The target is a DNA breaking-rejoining protein from Rhizobiaceae.

Target sequence: MVLVGQQATAADKTVVVKFKPGARSTTVKGSLRGYDGVTYVIGANAGQAMSILFSPKNSSCYFNVTAPGAEEALFNGSTTGNEFSANLDASGNYEAQVYLMRNAARRNETCQYSMTVEIGG

Starting binder sequence: QRYYNRLRKMPPEQLLHYLQNDLREEEARLARLQASRSRSRKRARKIRKTQQEVAVLQQLIASFQQGLAGASPAQQREIRKFMVRLFIREFPDE

Predicted structure:
């Protein structure tokens, strides 16, 4: 272990969301533990509608959505809940980040979940 | 740390709600520890530590709410940055 306490070893996992040919929705399943996170990259275009239904088995597990290039999340699941829906203003890679609330993360809890992403428009 | 990057991206009101949710979870933990039938020294230490964390969260939230009242968007962003630094200092990643 090198000095300078930055380590990327317990890093967020990145998953590119893929739709089957002709499909407008897809469901991904995942799991995370502790302070880990999973980032889902969802390509979309301005003018489309996006919805995400998040179904965690741990009530302290949430997701946020960030638009391409944005500094702040446009959706925070810990405030709003498990459903995101918006008409998109930007084209590019949207990010849905799944994580545990701090207290659950520090207890090293596990979050098993499913996430259904739909893009229409 | 990457976990805390999410806090830095939260708009000020969303960060306030995050902290309030965290407080509720600490209060629930304290209630469970106090209701436990165990009388061990380990339980007693956990109760004291949890009580301290509840008090810190209550103080952070009250200060944050007071700071946001009447603040401009620019001031709110600076207050958010300060609150994130305080939060990380008080609840370092284990």
């Amino acid at each position: 272990m090198v000095l300078v306490g930055q380590q990327a070893t317990a890093a967020d996992k990145t998953v590119v969301v893929k739709f089957k040919p002709g499909a407008r929705s897809t469901t991904v399943k995942g799991s995370l533990r502790g302070y880990d996170g999973v980032t889902y990259v969802i390509g979309a275009n301005a003018g489309q509608a996006m919805s995400i239904l998040f179904s965690p088995k741990n009530s302290s597990c949430y997701f946020n959505v960030t638009a391409p290039g944005a500094e702040e999340a446009l959706f925070n699941g810990s405030t709003t809940g498990n459903e995101f829906s918006a008409n998109l203003d930007a084209s590019g890679n949207y990010e849905a980040q799944v994580y545990l609330m701090r207290n659950a993360a520090r207890r090293n809890e596990t979050c098993q979940y499913s996430m259904t992403v739909e893009i229409g428009g | 740390q990457r976990y805390y990057n999410r806090l830095r991206k939260m708009p000020p009101e969303q960060l306030l709600h995050y902290l309030q949710n965290d407080l509720r979870e600490e209060e629930a933990r304290l209630a469970r520890l106090q209701a436990s039938r165990s009388r061990s020294r380990k339980r007693a230490r956990k109760i004291r530590k949890t009580q301290q964390e509840v008090a810190v969260l209550q103080q952070l939230i009250a200060s944050f709410q007071q700071g946001l009242a009447g603040a401009s968007p620019a001031q709110q962003r600076e207050i958010r940055k300060f609150m994130v630094r305080l939060f990380i200092r008080e609840f370092p990643d284990e």

All structures and effects on binding are computed estimates, untested by experiment.

## Variant 1: positions 2, 5 and 17

Changing binder arginine 2 to aspartate, asparagine 5 to glutamate and histidine 17 to threonine renders the binder far more potent in prediction than the starting reference. Thr17 in helix 2 rests on target Thr79 as histidine did, Glu5 finds no steady partner, and Asp2 sits near the like-charged target Asp12. Binder Tyr18 and Asp22 gain packing, but the edited residues' own contacts do not explain the gain. This variant becomes the reference.

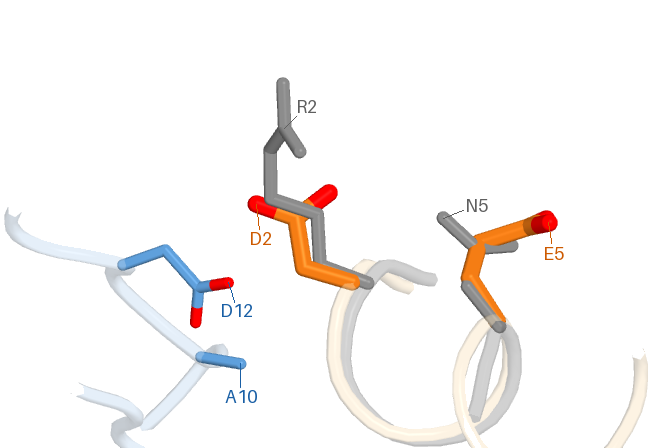
Arginine 2 to aspartate and asparagine 5 to glutamate near target Ala10 and Asp12, with old side chains gray, new ones orange and target residues blue. Only one of the repeated predictions is pictured each time, with dashes for its possible hydrogen bonds; the text counts only contacts that most of the models share.

## Variant 2: positions 25, 26 and 80

Together, glutamate 25 to leucine, glutamate 26 to aspartate and arginine 80 to tyrosine are predicted to fall far below the reference. No reliable pose emerges. In helix 2, leucine cannot reproduce Glu25's hydrogen bonds to target Ser60, Tyr62 and Asn103, and the shorter aspartate may not reach target Arg102 and Arg107. Tyr80 lacks the charge that paired with target Glu72.

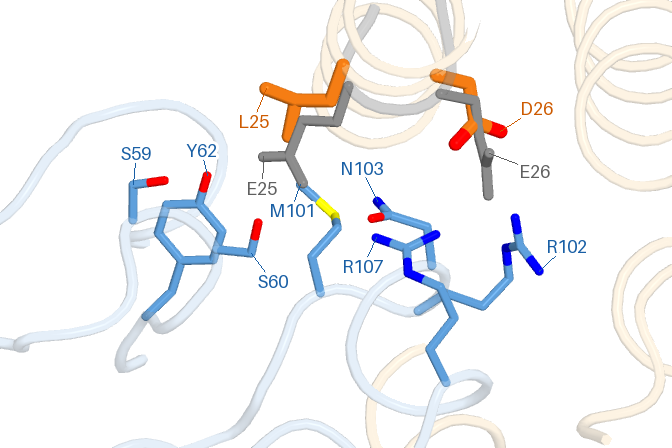
Glutamate 25 to leucine and glutamate 26 to aspartate, overlaid on the reference pose near target Tyr62, Arg102 and Asn103.

## Variant 3: positions 11 and 12

Introduced into this binder, proline 11 to isoleucine and proline 12 to leucine are a large predicted setback. The prolines lie beside target Glu72, where a loop enters helix 2. Their rigid rings may hold that turn in shape, which could explain why the variant's placement becomes uncertain.

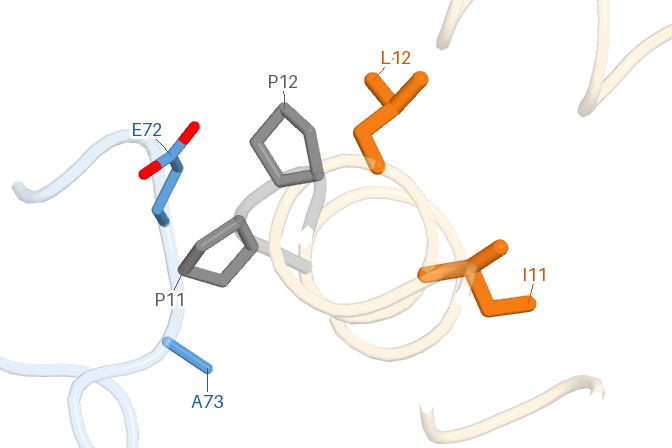
Proline 11 to isoleucine and proline 12 to leucine, overlaid on the reference pose near target Glu72 and Ala73.

## Variant 4: positions 6, 18 and 25

Arginine 6 to serine, tyrosine 18 to methionine and glutamate 25 to leucine are expected to weaken the complex greatly. The model finds no dependable pose. In the reference, Arg6 leans on target Tyr99, while Tyr18 in helix 2 lies against target Ser78 and Met101 and hydrogen-bonds to the Arg102 backbone. Methionine offers neither ring nor hydroxyl, and Glu25's polar tip is removed too.

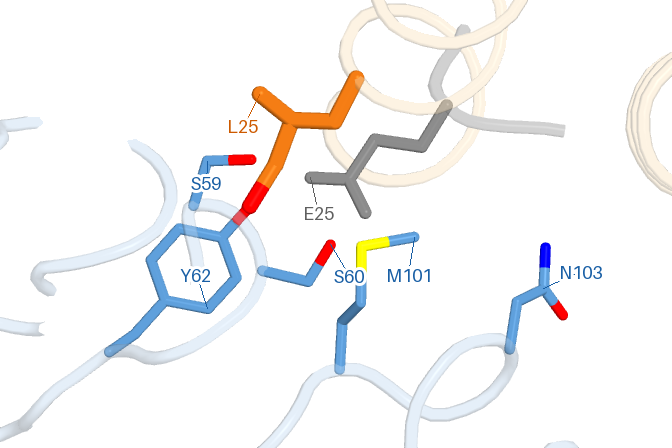
Glutamate 25 to leucine near target Ser60, Tyr62 and Asn103.

## Variant 5: positions 11, 18 and 53

Changing proline 11 to histidine, tyrosine 18 to leucine and glutamate 53 to valine makes the modelled binder far less potent, with no convincing pose. Leucine cannot supply Tyr18's hydrogen bond, valine cannot form the salt bridge from helix 3 to target Arg106, and histidine may loosen the loop.

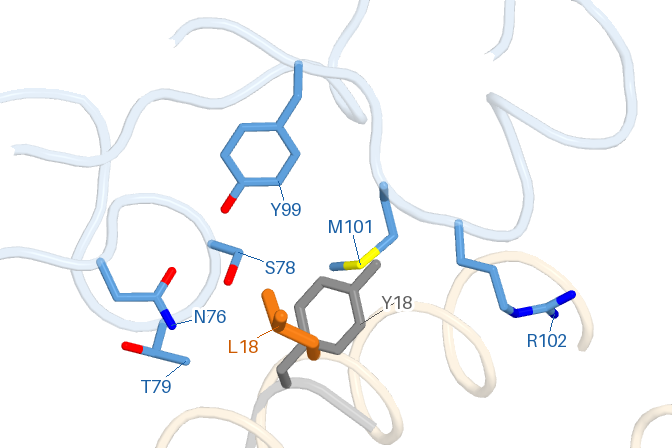
Tyrosine 18 to leucine, overlaid on the reference pose near target Ser78, Met101 and Arg102.

## Variant 6: positions 6, 14 and 18

The combination of arginine 6 to phenylalanine, glutamine 14 to asparagine and tyrosine 18 to glutamine is predicted to trail the reference badly. Its placement is unresolved. Gln14 only grazed target Asn76 and Thr79, so suspicion falls more on the lost Tyr18 ring or the new bulk near target Tyr99.

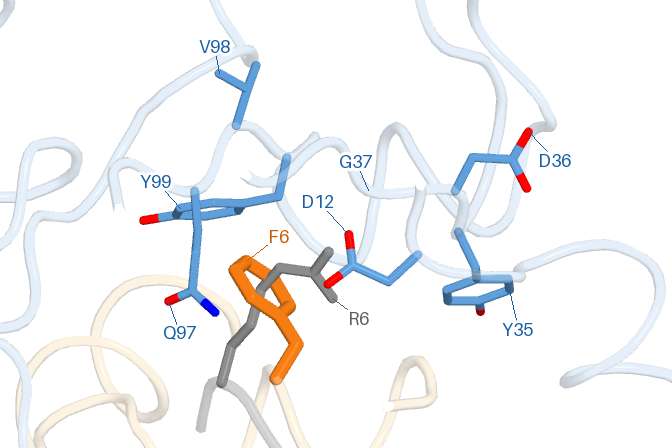
Arginine 6 to phenylalanine near target Tyr35 and Tyr99.

## Variant 7: positions 22, 25 and 53

In this binder, aspartate 22 to glutamate, glutamate 25 to aspartate and glutamate 53 to arginine deal predicted binding a heavy blow. No trustworthy pose remains. The first two edits keep their charge but change their reach, possibly upsetting hydrogen bonds around target Asn103. Arg53 would put a positive charge opposite target Arg106.

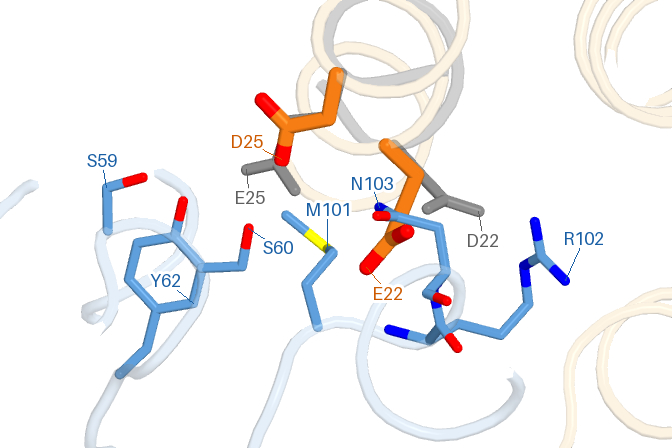
Aspartate 22 to glutamate and glutamate 25 to aspartate, overlaid on the reference pose near target Tyr62, Arg102 and Asn103.

## Variant 8: positions 14, 22 and 77

Glutamine 14 to threonine, aspartate 22 to phenylalanine and arginine 77 to lysine are expected to leave a much weaker complex. The pose is again uncertain. Gln14 and Arg77 were peripheral, whereas Asp22 formed a salt bridge with target Arg102 and hydrogen bonds with Asn103. A bulky, nonpolar ring there is the likeliest cause.

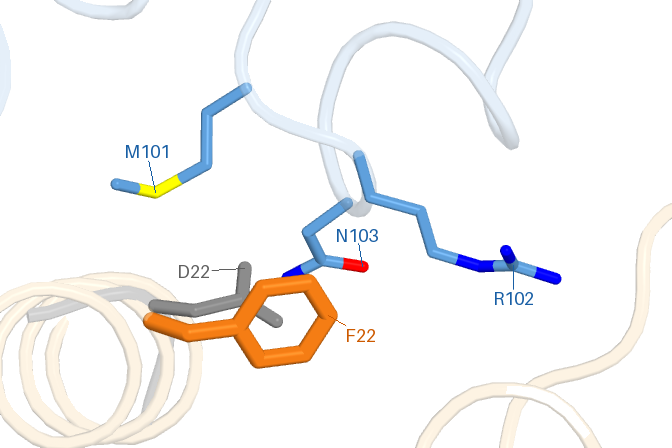
Aspartate 22 to phenylalanine near target Met101, Arg102 and Asn103.

## Variant 9: positions 25, 80 and 94

Changing glutamate 25 to alanine, arginine 80 to lysine and glutamate 94 to glutamine lowers predicted potency. Ala25 touches target Asn103 but makes none of glutamate's hydrogen bonds. Lys80 in helix 4 loses the salt bridge to target Glu72 despite keeping its charge. Gln94's new packing against target Tyr35 apparently cannot compensate.

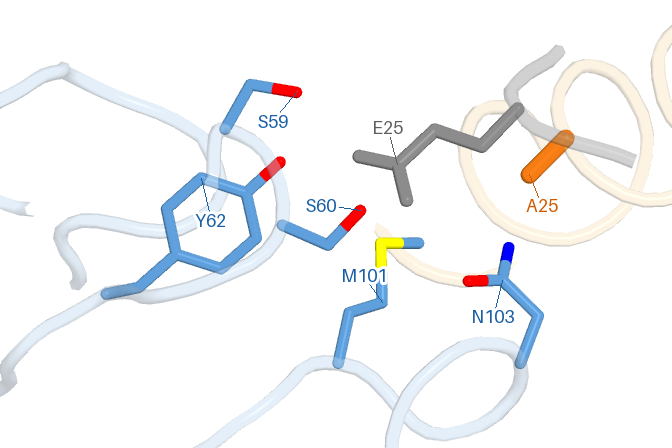
Glutamate 25 to alanine near target Ser60, Tyr62 and Asn103.

## Variant 10: positions 3, 6 and 26

Against the reference, tyrosine 3 to serine, arginine 6 to glutamine and glutamate 26 to asparagine perform far worse in prediction, yielding no reliable pose. Tyr3, in the opening loop, nestled among target Tyr35, Tyr99, Arg102 and Ala105 and hydrogen-bonded to the backbone of Leu100 and Arg102. Serine is probably too small for that role, and neutral Asn26 cannot form salt bridges.

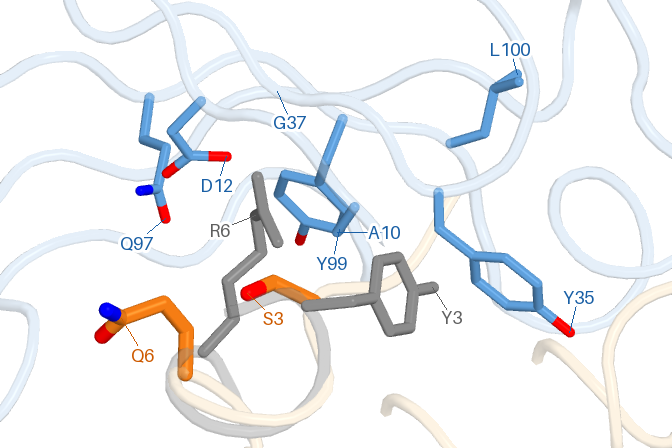
Tyrosine 3 to serine and arginine 6 to glutamine, overlaid on the reference pose near target Tyr35, Tyr99 and Leu100.

## Variant 11: positions 1, 6 and 21

Introduced together, glutamine 1 to asparagine, arginine 6 to proline and asparagine 21 to lysine bring a large predicted improvement. Asn1 only brushes the target, and Pro6 in helix 1 keeps the packing against target Tyr99. Lys21 in helix 2 retains the hydrogen bond to the target's Ser78 backbone, adds one to Tyr62 and lies along Met101. Its longer reach plausibly helps, although no edit is tested alone. This variant becomes the reference.

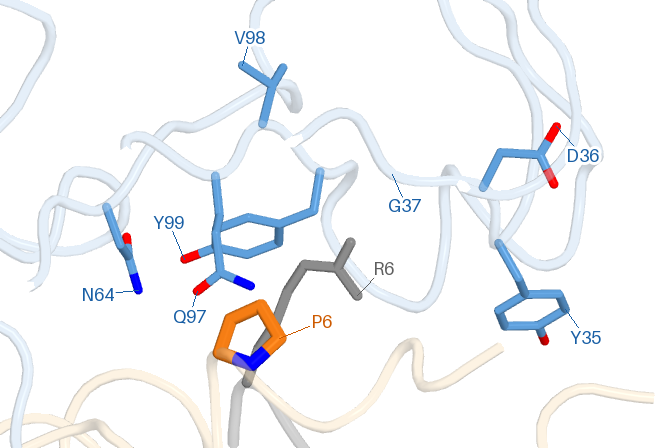
Arginine 6 to proline near target Gln97 and Tyr99.

## Variant 12: positions 18, 25 and 53

Tyrosine 18 to isoleucine, glutamate 25 to phenylalanine and glutamate 53 to proline are expected to weaken the complex sharply. The binder adopts a different pose, in which Ile18 and Phe25 merely skim the target, without their predecessors' hydrogen bonds. Pro53 contacts target Arg106 without a salt bridge and may distort helix 3.

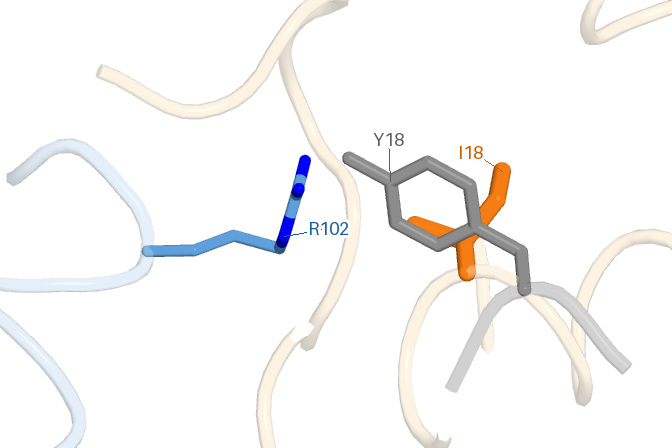
Tyrosine 18 to isoleucine near target Arg102, with the old binder laid onto the new pose.

## Variant 13: positions 3, 21 and 80

Changing tyrosine 3 to tryptophan, lysine 21 to asparagine and arginine 80 to alanine renders the binder far less potent in the model. Trp3 still packs well and bonds to the target's Leu100 backbone, but loses the bond to Arg102. Asn21 gives up lysine's hydrogen bonds, and Ala80 loses the pairing with target Glu72. These polar losses probably add up.

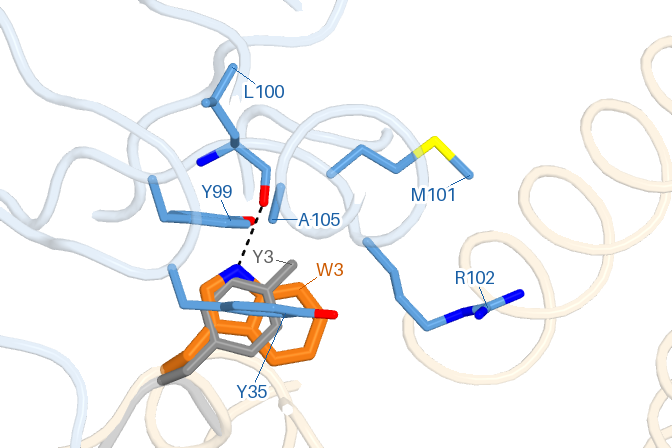
Tyrosine 3 to tryptophan near target Tyr35, Leu100 and Arg102.

## Variant 14: positions 49 and 87

The pair lysine 49 to glutamate and phenylalanine 87 to methionine is predicted to outperform the reference. Lys49 in helix 3 had no steady partner, whereas Glu49 packs against target Arg106 and forms a salt bridge, which binder Glu26 gives up. Met87 in helix 4 touches target Arg102 less than phenylalanine did, so the charge reversal is the likelier contributor. This variant becomes the reference.

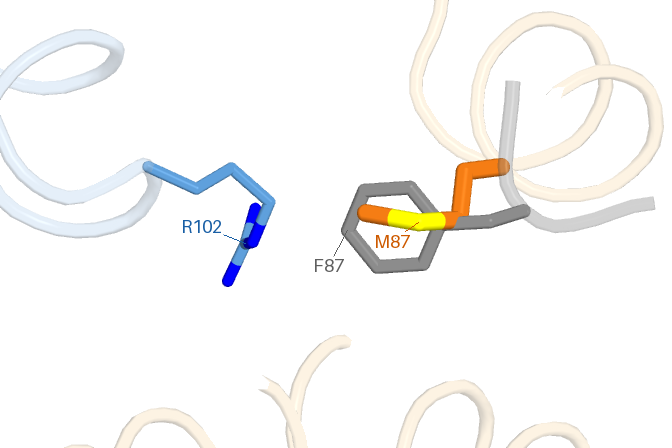
Phenylalanine 87 to methionine near target Arg102.

## Variant 15: positions 49, 53 and 57

In helix 3, glutamate 49 to methionine, glutamate 53 to lysine and leucine 57 to isoleucine amount to a major predicted setback. Met49 loses hold of target Arg106, and Lys53 trades salt bridges with target Arg102 and Arg106 for a like charge beside Arg106. Ile57 stays marginal, so the lost charge pairing probably dominates.

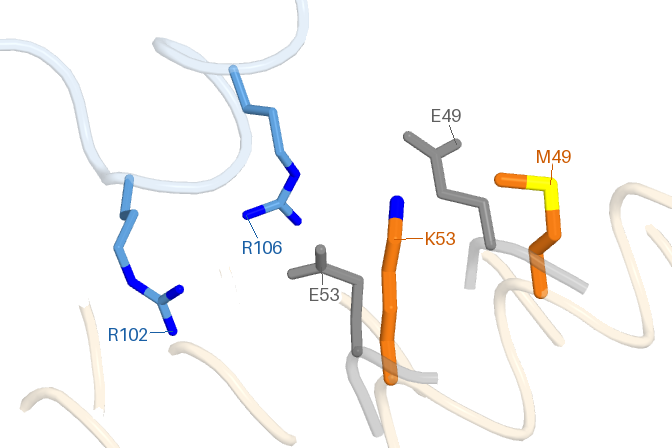
Glutamate 49 to methionine and glutamate 53 to lysine near target Arg102 and Arg106.

## Variant 16: positions 9, 38 and 75

Lysine 9 to arginine, serine 38 to aspartate and glutamine 75 to arginine are expected to leave binding about the same. Arg9 in helix 1 keeps its backbone bond to target Ala73 and adds a salt bridge to Glu95 and a hydrogen bond to Gln97. Possibly offsetting this, binder Glu5 loses its bond to target Gln97, and binder Glu26 its bridge to target Arg102. Positions 38 and 75 make no lasting contact, and the reference stands.

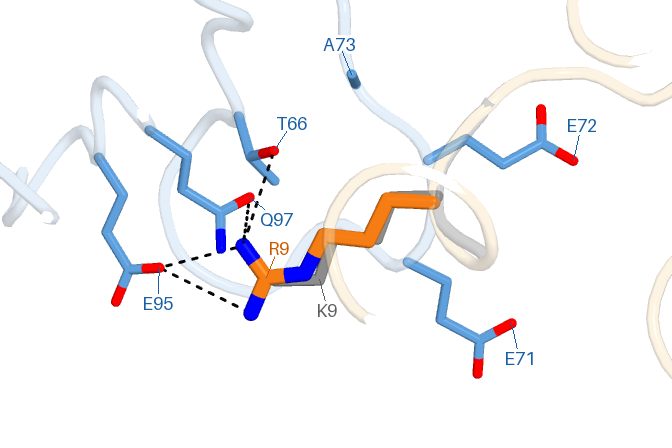
Lysine 9 to arginine near target Ala73, Glu95 and Gln97.

## What the predictions favor

The best design is variant 14, which also carries the edits of variants 1 and 11 and is predicted to bind far better than the starting binder.

Final binder sequence: NDYYEPLRKMPPEQLLTYLQKDLREEEARLARLQASRSRSRKRARKIRETQQEVAVLQQLIASFQQGLAGASPAQQREIRKFMVRLMIREFPDE

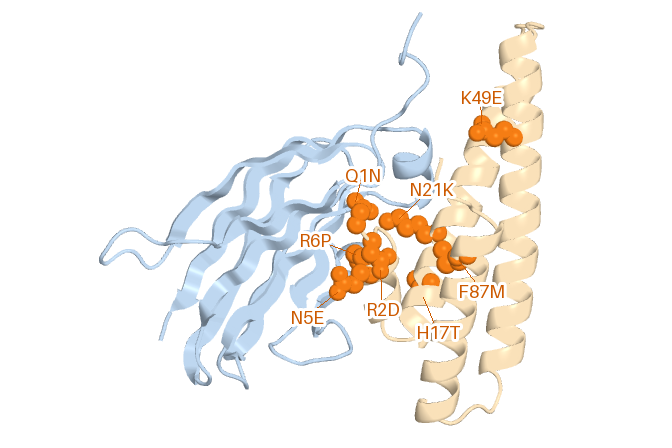
The final complex, with the target pale blue, the binder pale orange and side chains that differ from the start as orange spheres.

The predictions favor acidic binder residues at 22, 26, 49 and 53, facing the target's cluster of Arg102, Arg106 and Arg107. They favor tyrosines at 3 and 18, whose rings pack while their hydroxyls can reach the target backbone at Leu100 and Arg102. Around this core, the preferred design uses Lys21 to span target Tyr62 and Ser78, Glu25 to hydrogen-bond with target Asn103, and Arg80 to pair with target Glu72. Proline suits position 6, against target Tyr99.

Because edits always come in groups, these individual preferences are inferences. The computed results argue against positive charge at 53, nonpolar replacements for the interface acids, and removing either tyrosine or the prolines at 11 and 12. Even swaps that preserve charge deserve caution, since reach appears to matter as well.